Antibody changes against barrier-to-autointegration factor

The target is barrier-to-autointegration factor from Mytilus, possibly a single domain of the protein. Its site is largely helical and mixes acidic, basic and hydrophobic side chains.

Target sequence: MATPSAKHATFASRSIKGVGVGDVPGIGDKSKERLSKEKITKAQQLLGHFLILDMDKEKFKDFLQKFGMNEKQQTDAFNAVNDWAEQHL

Starting antibody Fv: VH: EVQLVESGGGLVQPGGSLRLSCAASGFTLSSYSMHWVRQAPGKGLEWVASIRVLYEIIYYADSVKGRFTISADTSKNTAYLQMNSLRAEDTAVYYCARSLWPFPPNDYFAYWGQGTLVTVSS VL: DIQMTQSPSSLSASVGDRVTITCRASQSIYNSLAWYQQKPGKAPKLLIYSASTLQSGVPSRFSGSRSGTDFTLTISSLQPEDFATYYCQQDYGDSITFGQGTKVEIK

Numbering is sequential along each chain. All structures and binding outcomes here are computed, not measured.

Round 1 changes heavy-chain Ile57 to Val and light-chain Tyr92 to Ile. Ile57 rests against target Glu38 and Lys39, and Tyr92 against target Gln65 and Gly68. What is the predicted binding outcome?

Result: An improvement, and both changes enter the running best. Val57 keeps the same partners, while Ile92 keeps only Gln65. The contacts do not explain the gain, and neither change can be credited alone.

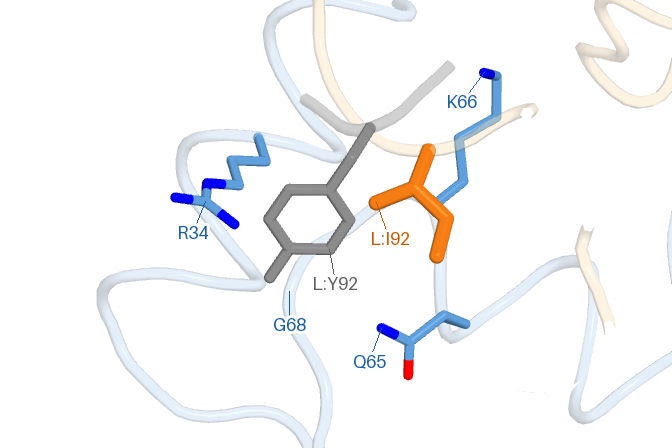
Light-chain Tyr92 (gray) to Ile (orange), with target Gln65 and Gly68 among the residues in blue. The close-ups each come from a single predicted structure, whose polar contacts are dashed; only those that persist from model to model count as bonds in the text.

Round 2 changes heavy-chain Asn106 to Trp and light-chain Tyr30 to Ile. Asn106 grazes target Lys66, and Tyr30 lies against target Gln65 and Asn70. Would binding be unaffected?

Result: No, predicted binding drops. Trp106 reaches target Leu53 and Phe63 and hydrogen-bonds to Asp62, but Ile30 loses Asn70. Heavy-chain Trp101 and Pro104 also lose target Leu53, suggesting that the added bulk disturbs their loop.

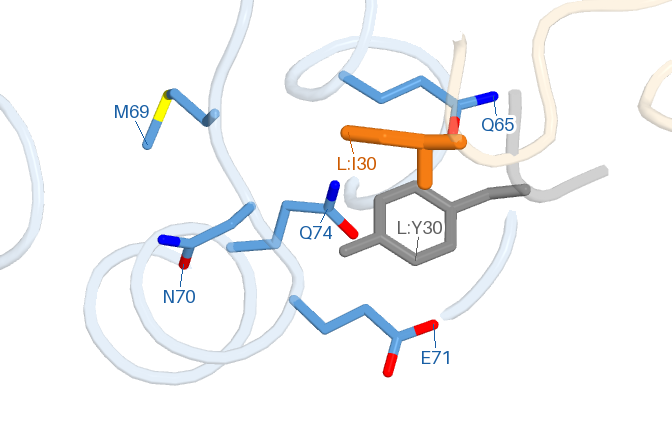
Light-chain Tyr30 to Ile, with target Gln65 and Asn70.

Round 3 changes heavy-chain Arg52 to Tyr and light-chain Ser32 to Arg. Arg52 forms a salt bridge with target Glu38, while Ser32 skims target Asp62 and Gln65. Does this variant enhance binding?

Result: No, it greatly reduces predicted binding. No reliable pose emerges. Tyrosine cannot supply the salt bridge, though either change could be responsible.

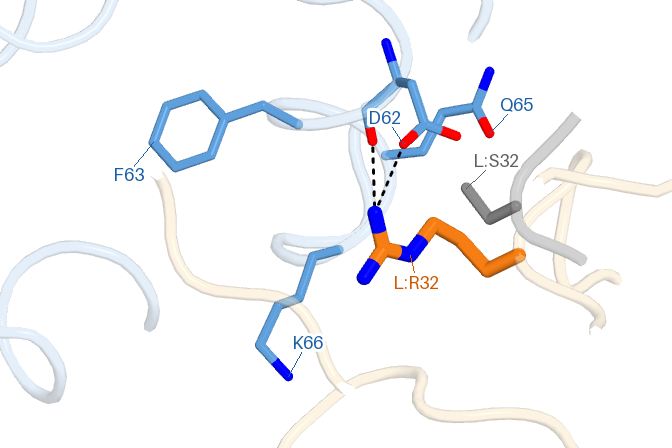
Light-chain Ser32 to Arg, with target Asp62 and Gln65.

Round 4 changes heavy-chain Tyr59 to Phe. The tyrosine touches target Glu38 and hydrogen-bonds to it. What happens to binding?

Result: No meaningful shift is predicted, and the running best keeps Tyr59. Phe59 retains the packing without the hydrogen bond, while heavy-chain Tyr55 gains a backbone hydrogen bond with target Lys39. The hydroxyl appears dispensable.

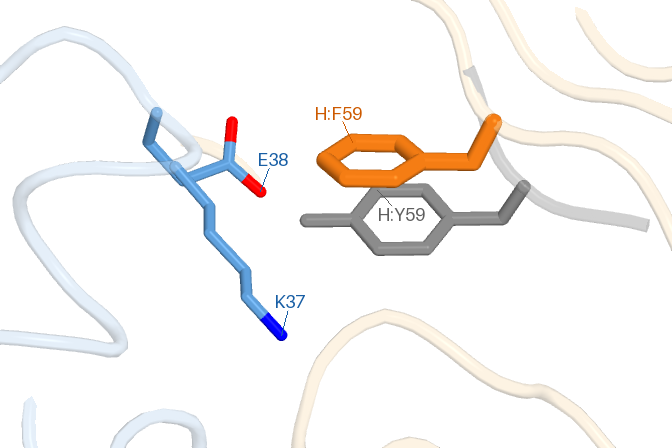
Heavy-chain Tyr59 to Phe, with target Lys37 and Glu38.

Round 5 changes heavy-chain Arg52 to Gly. The arginine pairs with target Glu38 but also sits near the like charge of target Lys66. Is it true that binding would stay the same?

Result: No, predicted binding falls sharply. The antibody cannot be placed with confidence. The salt bridge and packing probably outweigh any repulsion from Lys66.

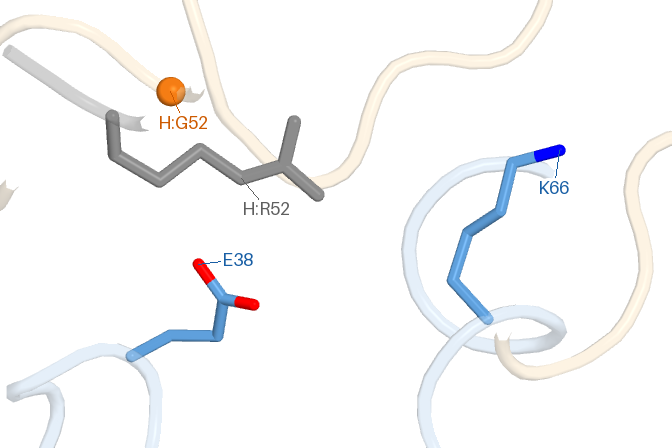
Heavy-chain Arg52 to Gly, with target Glu38 and Lys66.

Round 6 changes heavy-chain Asn106, which only brushes target Lys66, to Tyr. Does this strengthen binding?

Result: No, it weakens predicted binding. Tyr106 hydrogen-bonds to target Asp62 and meets Lys66, but heavy-chain Trp101 loses target Leu53 and heavy-chain Pro104 loses target Ile52. As with tryptophan, a large ring here seems to cost the loop its fit elsewhere.

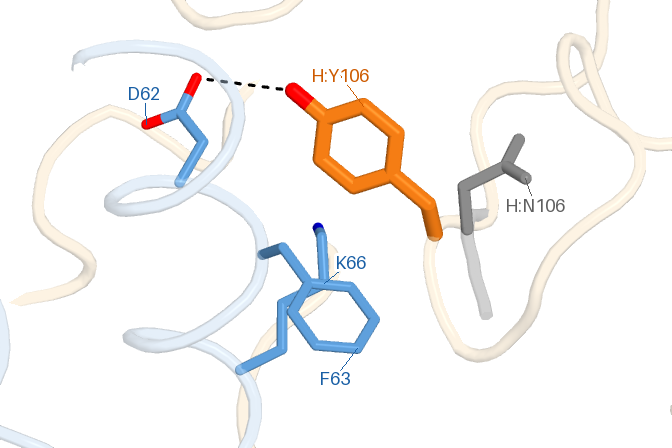
Heavy-chain Asn106 to Tyr, with target Asp62 and Lys66.

Round 7 changes heavy-chain Val57 to Asp and heavy-chain Tyr59 to Glu. Both contact target Glu38, and Val57 also meets target Lys39. What is the binding outcome?

Result: A large predicted reduction, with no trustworthy pose. The new acids may repel Glu38 or compete with it for heavy-chain Arg52.

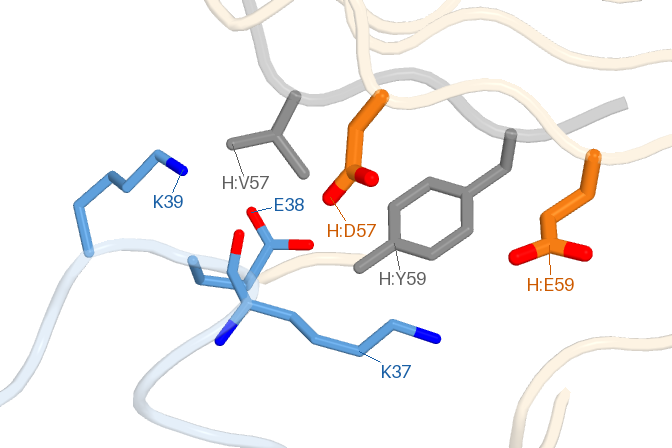
Heavy-chain Val57 to Asp and Tyr59 to Glu, with target Lys37, Glu38 and Lys39.

Round 8 changes light-chain Asp91 to Arg. The aspartate makes a salt bridge and a backbone hydrogen bond with target Lys66, and lies near the negative target Asp62. Would binding be unchanged?

Result: No, predicted binding rises, and Arg91 joins the running best. It forms a salt bridge with Asp62, hydrogen-bonds to that residue's backbone and keeps the backbone bond with Lys66. Light-chain Ser32 gains a hydrogen bond to target Gln65. Turning repulsion at Asp62 into attraction is the likely benefit.

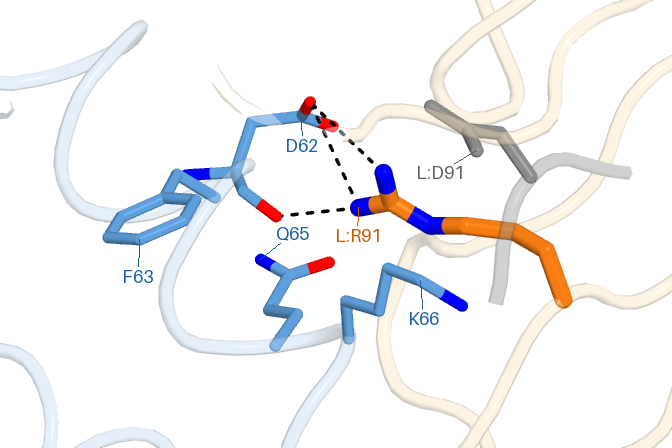
Light-chain Asp91 to Arg, with target Asp62 and Lys66.

Round 9 changes heavy-chain Val57 to Glu and light-chain Tyr30 to Asp. Val57 touches target Glu38 and Lys39. Tyr30 covers target Gln65 and Gly68 through Asn70, hydrogen-bonding to the Gly68 backbone. Does the pair enhance binding?

Result: No, predicted binding is far weaker, and the pose is uncertain. An acid beside Glu38 and the loss of the ring are both plausible causes.

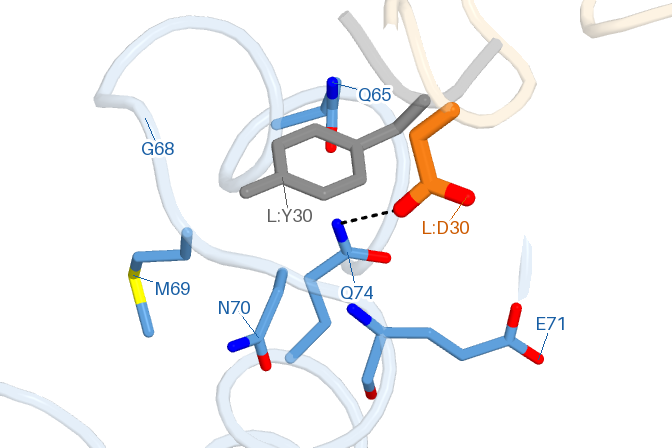
Light-chain Tyr30 to Asp, with target Gln65, Gly68, Met69 and Asn70.

Round 10 changes heavy-chain Val57 to Pro and heavy-chain Phe103 to Asn. Val57 sits against target Glu38 and Lys39, and Phe103 against target Ile52. How does binding respond?

Result: A reduction is predicted. Pro57 keeps both partners, while Asn103 hardly reaches Ile52. Lost hydrophobic contact may be the cause, although proline could also strain the backbone.

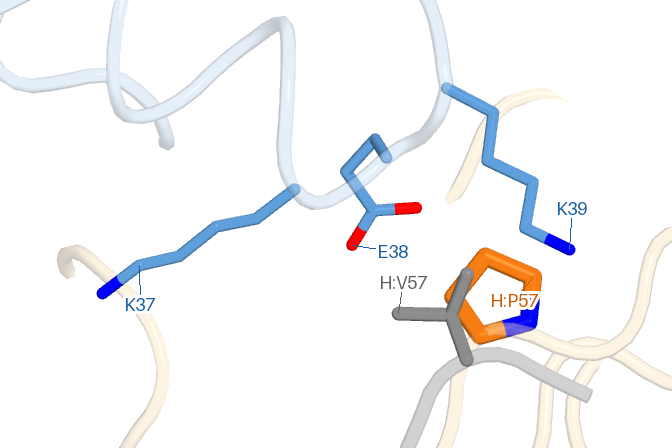
Heavy-chain Val57 to Pro, with target Glu38 and Lys39.

Round 11 changes heavy-chain Arg52, the salt-bridge partner of target Glu38, to Thr. Would this leave binding unaffected?

Result: No, predicted binding drops steeply. Thr52 scarcely contacts Glu38, and renewed packing of heavy-chain Trp101 against target Leu53 does not compensate. All three replacements suggest that this position needs arginine's reach and charge.

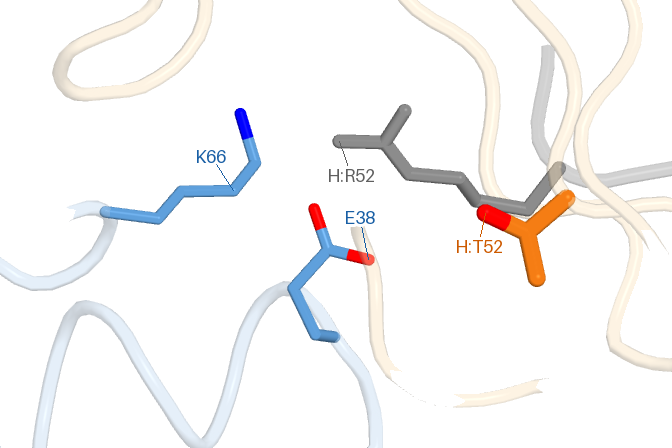
Heavy-chain Arg52 to Thr, with target Glu38 and Lys66.

Round 12 changes heavy-chain Phe103 to Leu and heavy-chain Pro104 to Leu. Phe103 contacts target Ile52, and Pro104 nestles against target His49, Leu53 and Phe63. Does this variant bind better?

Result: No, it is predicted to bind less well. The leucines keep the same partners, so the contacts offer no explanation. Side-chain shape or proline's rigidity may matter.

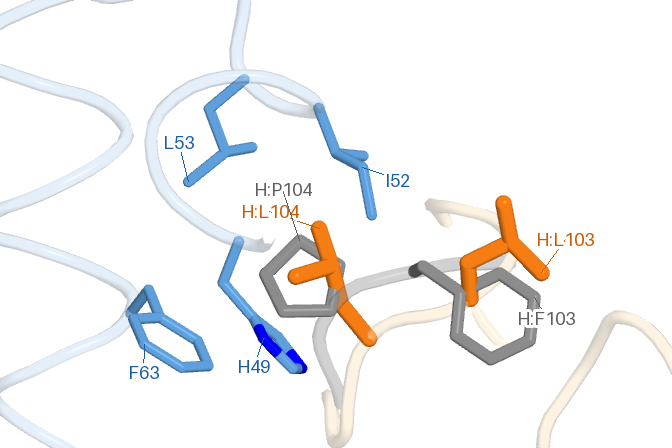
Heavy-chain Phe103 to Leu and Pro104 to Leu, with target His49, Ile52, Leu53 and Phe63.

Round 13 changes heavy-chain Pro105 to Leu and light-chain Ser50 to Gly. Pro105 touches target Glu38, Phe63 and Lys66, and Ser50 hydrogen-bonds to target Asp62. What is the effect on binding?

Result: A predicted reduction. Leu105 adds contact with target Phe67, but Gly50 loses the hydrogen bond. The salt bridge from heavy-chain Asp107 to Lys66 also goes, as does the bond from light-chain Ser32 to target Gln65. These polar losses probably outweigh the extra packing.

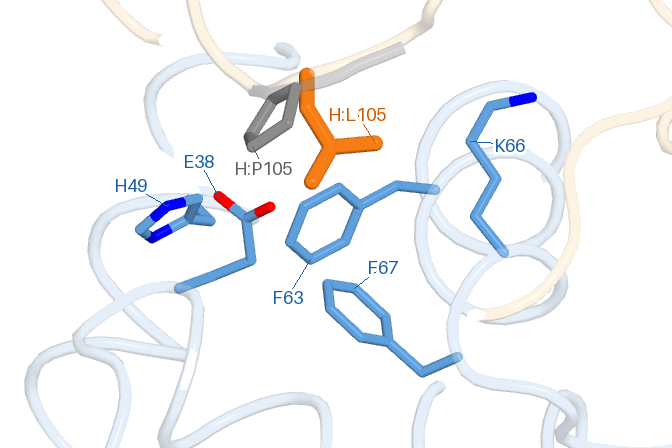
Heavy-chain Pro105 to Leu, with target Glu38, Phe63, Lys66 and Phe67.

Round 14 changes light-chain Ile92 back to Tyr. The isoleucine now makes only glancing contact with target Arg34, Gln65, Lys66 and Gly68. Is it true that binding would hold steady?

Result: No, predicted binding rises, and Tyr92 returns to the running best. It lies against target Gln65, Gly68 and Met69, hydrogen-bonding to the backbone of the latter two. Light-chain Asp94 gains a salt bridge with Arg34. Tyrosine's length and hydroxyl seem to suit this target loop, hinting that Ile92 is not the source of the round 1 gain, though its surroundings now differ.

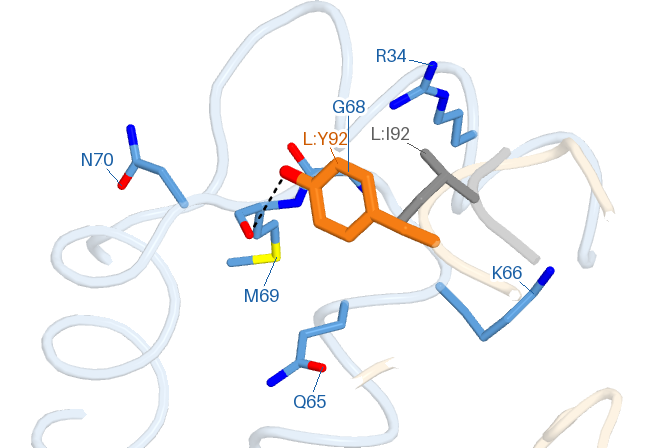
Light-chain Ile92 to Tyr, with target Gln65, Gly68 and Met69.

Round 15 changes heavy-chain Phe103 to Ser and light-chain Ser32 to Arg. Phe103 now just grazes target Ile52, while Ser32 hydrogen-bonds to target Gln65. Do these changes enhance binding?

Result: No, they greatly reduce predicted binding and leave no dependable pose. Arginine may crowd position 32, but it is never tested alone.

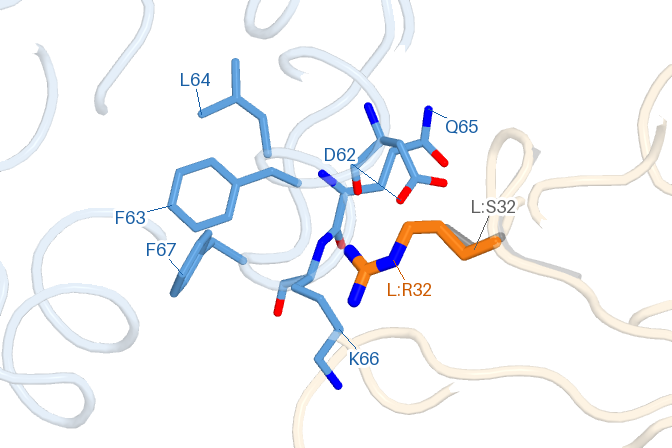
Light-chain Ser32 to Arg, laid onto the earlier design's pose, with target Asp62, Gln65 and Lys66.

The best design overall comes from round 14 and is predicted to bind far better than the start, with a confidently modelled interface. Its net changes are heavy-chain Ile57 to Val and light-chain Asp91 to Arg.

Final design: VH: EVQLVESGGGLVQPGGSLRLSCAASGFTLSSYSMHWVRQAPGKGLEWVASIRVLYEVIYYADSVKGRFTISADTSKNTAYLQMNSLRAEDTAVYYCARSLWPFPPNDYFAYWGQGTLVTVSS VL: DIQMTQSPSSLSASVGDRVTITCRASQSIYNSLAWYQQKPGKAPKLLIYSASTLQSGVPSRFSGSRSGTDFTLTISSLQPEDFATYYCQQRYGDSITFGQGTKVEIK

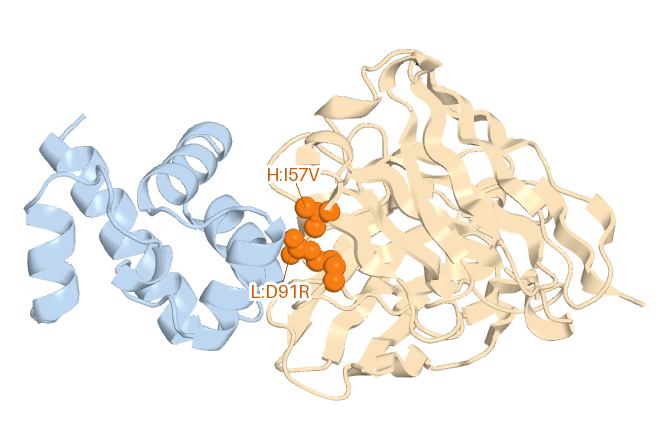
The final complex, with the target pale blue, the antibody pale orange and the side chains that differ from the start as orange spheres.

Around target Glu38, the predictions favor heavy-chain Arg52, supported by a compact hydrophobic residue at 57 and an aromatic ring at 59. They favor keeping heavy-chain Phe103, Pro104 and Pro105 by the target's hydrophobic patch of Ile52, Leu53 and Phe63, with heavy-chain Asp107 paired to target Lys66. On the light chain, they favor Arg91 facing target Asp62, tyrosines at 30 and 92 along target Gln65 and the following loop, and small hydrogen-bonding serines at 32 and 50.

They argue against replacing heavy-chain Arg52 or placing a large ring at heavy-chain 106. Acids at heavy-chain 57 and 59 or light-chain 30, and arginine at light-chain 32, also look unfavorable, although that evidence comes only from paired changes.